# A helical minibinder against CusR

The starting design is a 94-residue minibinder that lays two helices across a largely hydrophobic face of the bacterial transcriptional activator CusR. All structures and binding outcomes here are computed predictions, with no experiments behind them.

Target: MKILIVEDEIKTGEYLSKGLTEAGFVVDHADNGLTGYHLAMTAEYDLVILDIMLPDVNGWDIIRMLRTAGKGMPVLLLTALGTIEHRVKRTGTGCGRLSG

Starting design: SRMGAIYVLKLISKLLVVLAGRTEYDRKAILRIFHPMADKLKMIFERQGNKKLIKLSKKLMKIIKKMIKSPEYSKKLAKQGRKVLKMMIEVLEQ

A model of the two together, with the target as the first chain:
Amino acid sequence: MKILIVEDEIKTGEYLSKGLTEAGFVVDHADNGLTGYHLAMTAEYDLVILDIMLPDVNGWDIIRMLRTAGKGMPVLLLTALGTIEHRVKRTGTGCGRLSG
Amino acid sequence: SRMGAIYVLKLISKLLVVLAGRTEYDRKAILRIFHPMADKLKMIFERQGNKKLIKLSKKLMKIIKKMIKSPEYSKKLAKQGRKVLKMMIEVLEQ
């Protein structure tokens, strides 16, 4: 099982990576959205954990780009404190076309 | 590590909330990833001999299994799971 963490806060990314590795997962960590997008496009992940509030890009934009490119892996959007962004339903497939 | 375990438990707690907006297929796929994660934590606590964490992790595993089998998202199960996770985090922070 391979997990990608996209999280710009160093402490959070390090502890999640350590804990998930100790739980037997292969873990990659990206500290910005563009690097996270590149990894998600070029490697196979069983789960992507993605911060919505990344300094370089909006996490929702990353999901949209991945879906448009035909990448269907589960994405877990993480918020800093109690914000529930994932209650917004995202059920459509992408348009089937990329404009990168 | 203790901090690694705490952050993983926090992740699982957030997961239980965010599943509410997902299709049955996506919800079950995500829970099947997290079930082995919870099992590994239970094994770590068993090696450490922490009886309270072992008991709580067994309860968490039962809740995750029930959520995997359920055709619909259960707020009740999610709330129960988050309560167990909170107690586990509290034990680790002591």

On the binder's first helix, M3, Y7, V8 and L11 follow a target helix spanning T12 to L20. On its second, I30, I33, F34 and M37 cover a patch that includes the target's F25, L47, P74 and L76. The connecting loop meets a target strand at V75.

Every mutation is in the binder. Each mutant is made from, and compared with, the parent sequence, meaning the best design so far.

## The two helices and their loops

What happens to binding if we introduce I33K? Predicted binding falls sharply. The isoleucine rests against the target's F25 and L47, whereas the mutant has no reliable pose. Lysine probably fares poorly because burying its charge among nonpolar side chains is costly.

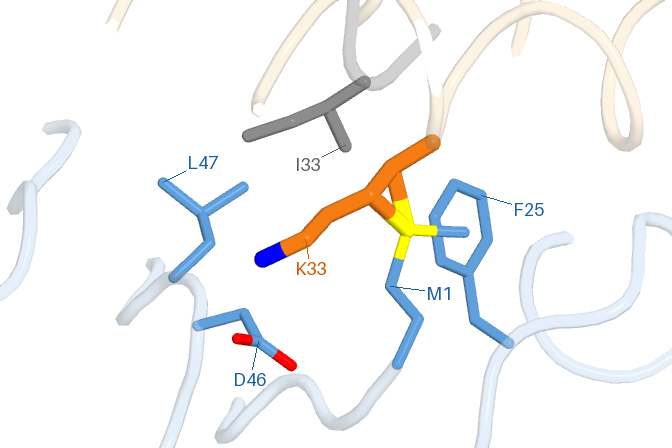
I33K beside target M1, F25, D46 and L47, with the old side chain gray, the new one orange and the target's residues blue. In every panel, a dashed line is a polar contact in that particular model; only those that persist from model to model count as bonds in the text.

With T23V, does the binder hold the target any differently? Yes, it is predicted to lose much of its hold. This loop threonine has no lasting target contact, and the mutant cannot be placed with confidence, so contacts do not explain the loss. The hydroxyl that valine lacks may help shape the loop.

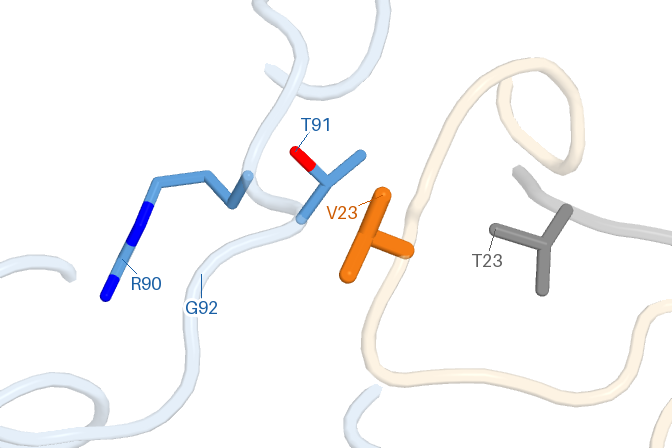
T23V laid onto the parent's pose, near target R90, T91 and G92.

Could V8Y with L15K cost the binder some grip? Yes, the modelled grip loosens greatly, and no clear pose emerges. In the parent, V8 sits against target G19 and L20, and binder L15 against target L76. Tyrosine may crowd the first site and lysine may bring charge into the second, but their effects cannot be separated.

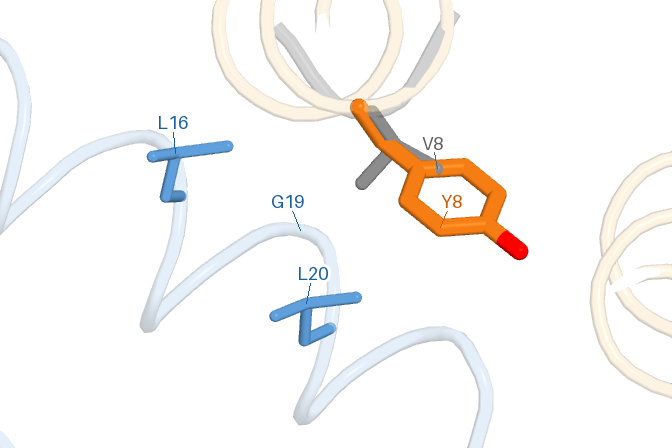
V8Y laid onto the parent's pose, beside target L16, G19 and L20.

Would S1D be preferred over the parent sequence? No, the parent is predicted to bind better. Its serine touches target K18 and uses its own backbone to hydrogen-bond to target E22. The mutant's placement is uncertain, but repulsion between aspartate and that glutamate is a plausible cause.

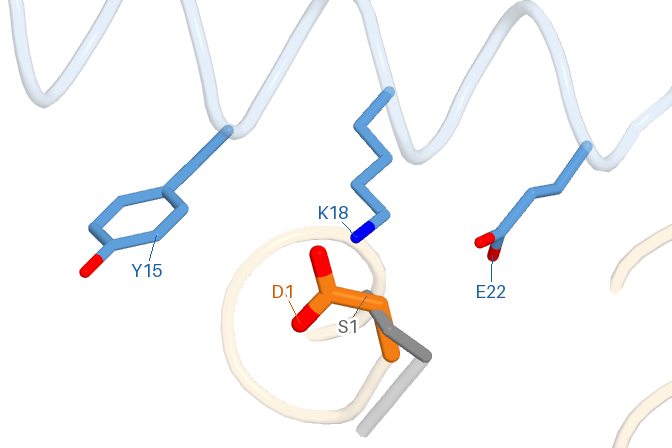
S1D beside target Y15, K18 and E22.

What does Y7N do to binding? Predicted binding drops steeply. The tyrosine spans target T12, Y15 and L16, while the asparagine mutant finds no dependable pose. A short polar side chain probably cannot replace the ring's broad packing surface.

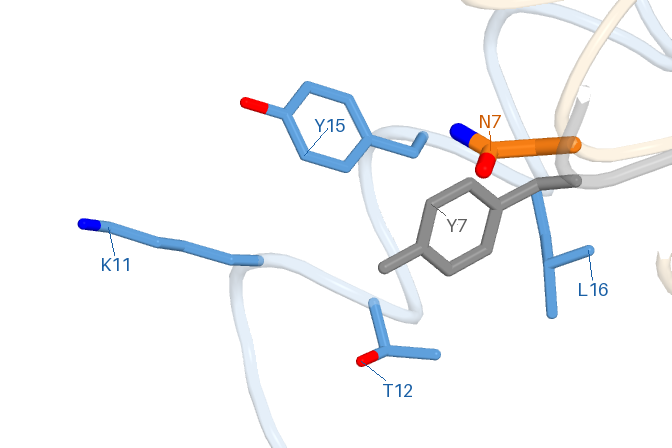
Y7N beside target K11, T12, Y15 and L16.

If we swap in R22Y, does the hold change? Yes, the binder is predicted to hold on far better. Arginine hydrogen-bonds to the backbone of target V75. In a shifted pose, tyrosine bonds to the backbones of both V75 and L77 and lies against L76 between them. A ring tipped with a hydroxyl seems well suited to a strand that offers both polar backbone and nonpolar side chains. R22Y joins the parent sequence.

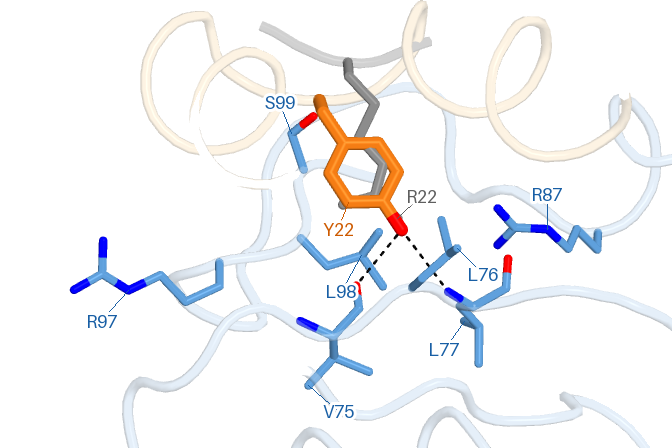
R22Y with target V75, L76, L77 and R87.

## Along the target's helix and strand

Could K40R weaken the grip? No, the predicted grip stays about the same. Lysine contacts target A23, and arginine reaches the neighboring G24 as well. These long, positive side chains appear interchangeable here, and the parent keeps lysine.

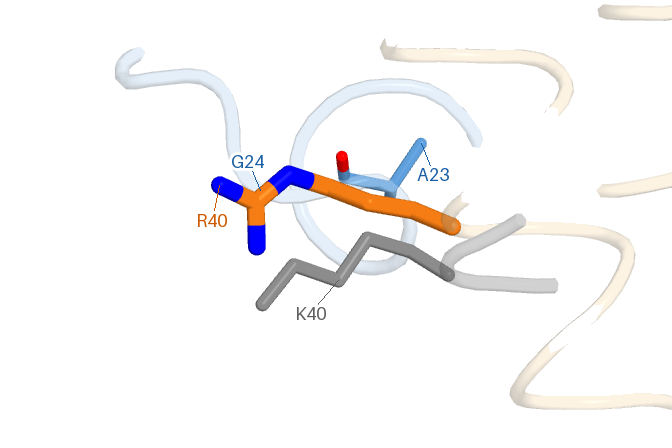
K40R beside target A23 and G24.

Would Y7V engage the target better than the parent sequence? No, the prediction favors the parent. Valine still meets target Y15 and L16 but no longer reaches T12. The pose shifts: binder L11 trades target L16 and I49 for L20, and binder S1 leaves target K18 while gaining a hydrogen bond to E22. The larger ring may help seat the whole helix.

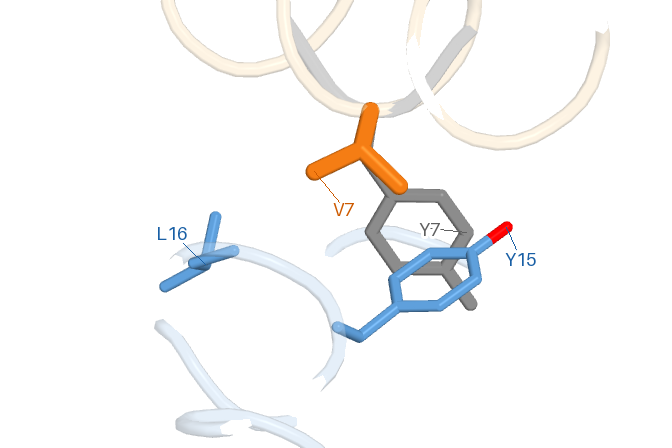
Y7V beside target Y15 and L16, with the old binder laid onto the new pose.

How does binding respond to K40H? It is predicted to decrease. Histidine keeps the contact with target A23, adds a hydrogen bond to its backbone and touches G24, but binder M37 loses its own contact with A23. These changes do not clearly explain the drop, which may reflect histidine's shorter reach or usual lack of charge.

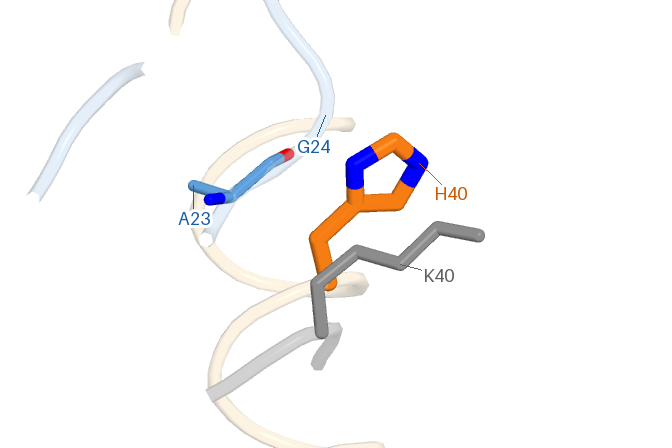
K40H beside target A23 and G24.

Do L15F and Y22W together alter the hold? Yes, the binder is expected to hold on far less well, and its pose becomes uncertain. Both original residues lean on target L76, and the tyrosine also bonds to the strand's backbone. Two larger side chains may crowd this spot, and tryptophan lacks the hydroxyl, but neither mutation can be blamed alone.

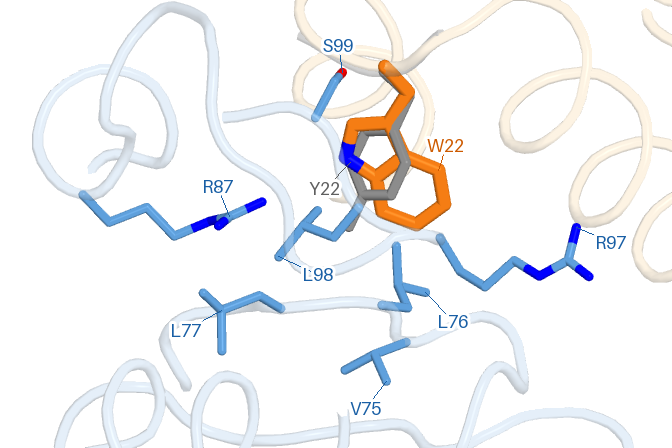
Y22W laid onto the parent's pose, with target V75, L76, L77 and R87.

## The binder's N-terminal end and connecting loop

Could A5T cost the binder any grip? No, the modelled grip tightens. Neither alanine nor threonine makes a steady contact with the target. The pose shifts and binder K14 loses touch with target I84, which leaves the gain unexplained. A5T is carried forward alongside R22Y.

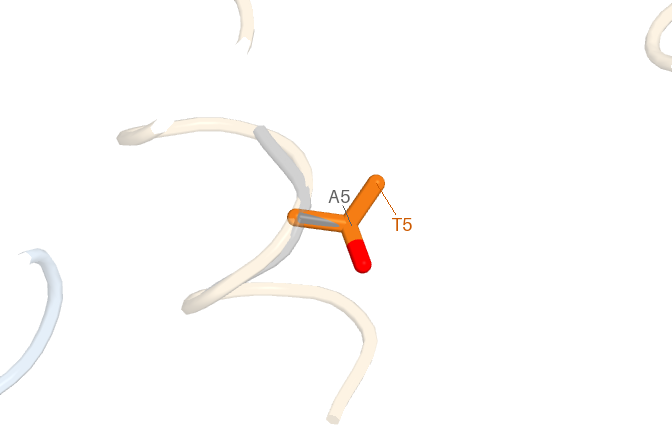
A5T, with no target residue close enough to be drawn.

Would M3W with Y22W be preferred over this parent sequence? No, the parent is predicted to bind far better. Binder W3 meets target Y15, as methionine does, but binder W22 gives up the strand's hydrogen bonds and packing for a contact with target R90. As the pose shifts, binder L11, L15 and I30 lose target L16, L76 and P74, respectively. Losing the strand anchor is a likely cause, though Y22W is not tested alone.

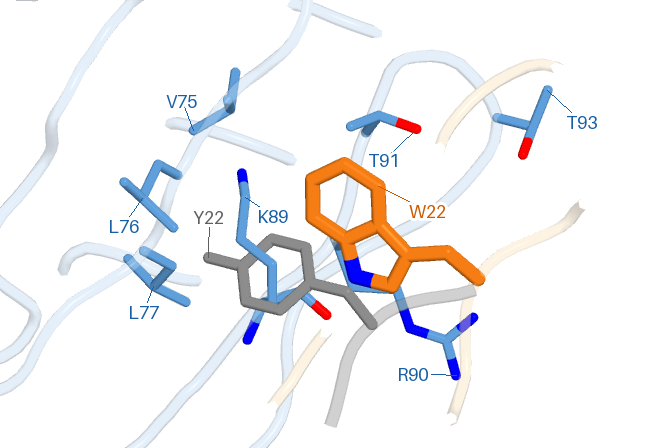
Y22W with target V75, L76, L77 and R90.

## The hydrophobic patch and its borders

What happens if we introduce K40R now that A5T is present? Predicted binding stays put. Arginine, like lysine, lies against target A23, and binder K14 picks up target L78 with no clear benefit. Similar length and charge probably account for the tie, and lysine remains.

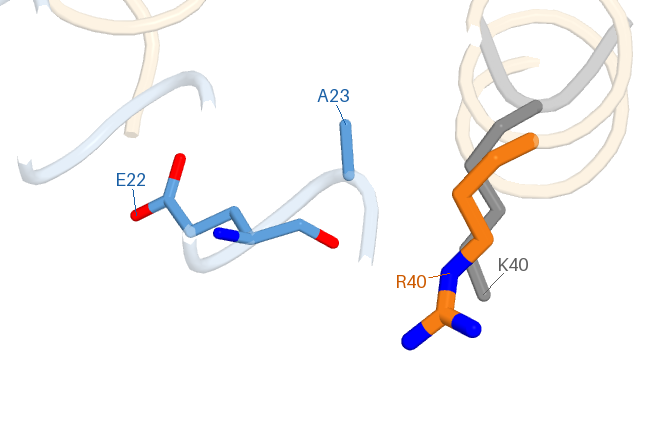
K40R beside target E22 and A23.

With L15G and P36I, does the binder hold on any differently? Yes, it is predicted to hold on better. Leucine rests on target L76, whereas glycine only grazes L76 and L78. Proline has no steady contact, whereas isoleucine reaches target M1 and F25. Binder F34 also moves from target L47 to L76, and binder S1 gains a hydrogen bond to target E22, while binder I33 and M37 lose target F25 and A23, respectively.

Replacing proline may steady the second helix and extend its nonpolar face, and glycine may make room for binder F34. Neither mutation can take sole credit, and both join the parent sequence.

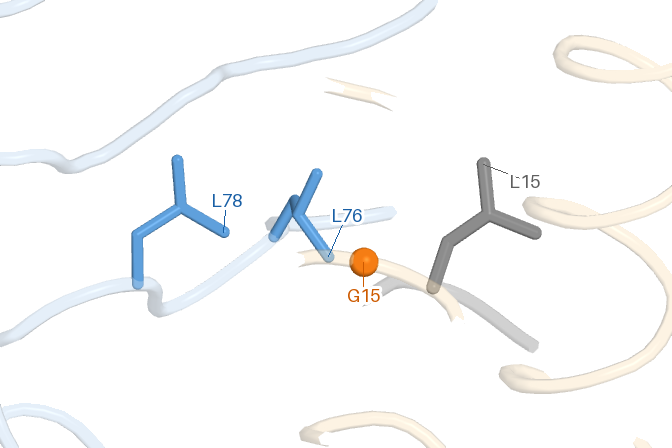
L15G beside target L76 and L78.

Could M37I loosen the grip? No, the computed grip is much as before. Both side chains cover target L20 and F25, suggesting that a branched hydrophobic residue serves about as well as a flexible one. Binder S1 loses a hydrogen bond to target E22 at little apparent cost. Methionine stays.

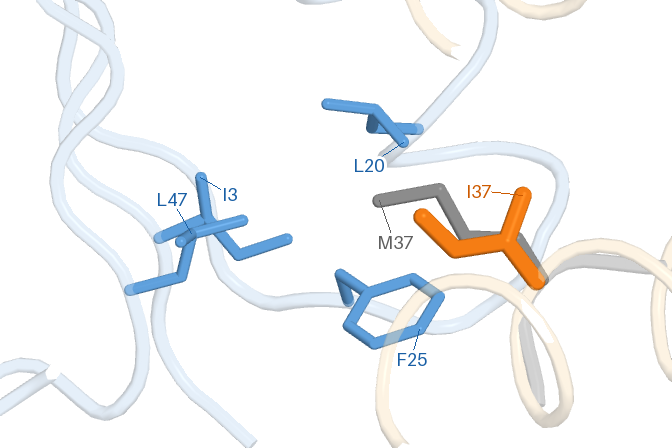
M37I beside target I3, L20, F25 and L47.

Would M37Y be favored over the parent sequence? No, neither is predicted to bind better. Tyrosine keeps target L20 and F25 and adds A23. In the shifted pose, binder V8, V18 and I30 gain target L16, L78 and L47, respectively. The site seems to accommodate a ring without benefiting from it, and the parent is unchanged.

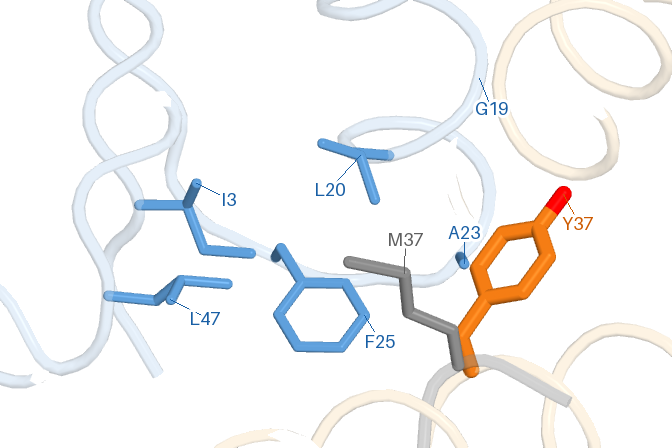
M37Y with target L20, A23, F25 and L47.

What does G4A do to binding? Predicted binding holds level. Glycine only brushes target Y15 and G19. Alanine contacts target K18, but binder S1 loses that same contact and a hydrogen bond to target E22. The gain and losses may cancel, and glycine is kept.

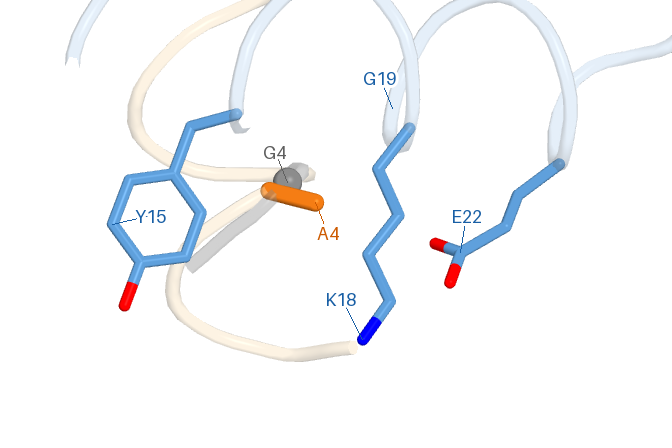
G4A beside target Y15, K18, G19 and E22.

## The whole interface

The best design of the series carries A5T, L15G, R22Y and P36I. Its interface is modelled with confidence, and it is predicted to bind far better than the start.

Final design: SRMGTIYVLKLISKGLVVLAGYTEYDRKAILRIFHIMADKLKMIFERQGNKKLIKLSKKLMKIIKKMIKSPEYSKKLAKQGRKVLKMMIEVLEQ

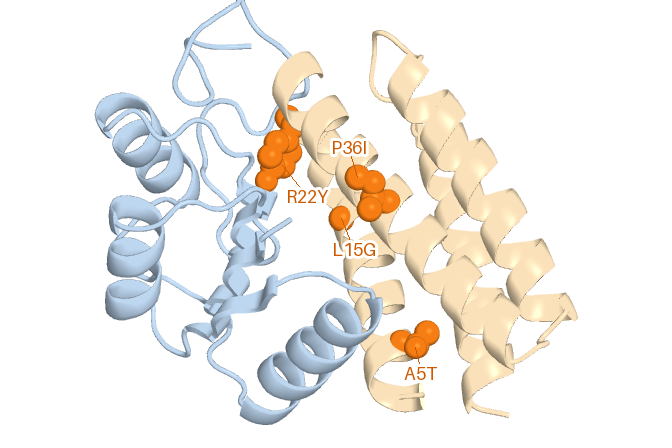
The final complex, with the target pale blue, the binder pale orange and side chains that differ from the start as orange spheres.

Against CusR, the predictions favor a broad hydrophobic face with a hydrogen-bonding anchor. Tyrosine at binder position 22 supplies that anchor, bonding to the backbone of target V75 and L77 and, in the final design, touching target W60. Along the target's helix, they favor a large ring at binder position 7, supported by nonpolar V8 and L11.

On the binder's second helix, nonpolar residues at 30, 33, 34, 36 and 37 cover the patch around target F25, L47 and L76. Position 37 accepts methionine, isoleucine or tyrosine, while 40 does best with lysine or arginine. Glycine at 15 and isoleucine at 36 are favored as a pair, and threonines at 5 and 23 are preferred despite having no steady target contact.

The predictions argue against lysine in the hydrophobic face, aspartate at binder position 1, smaller residues at 7 and histidine at 40. Added bulk at 8 or 15 and tryptophan at 3 or 22 also call for caution, though that evidence comes only from paired mutations.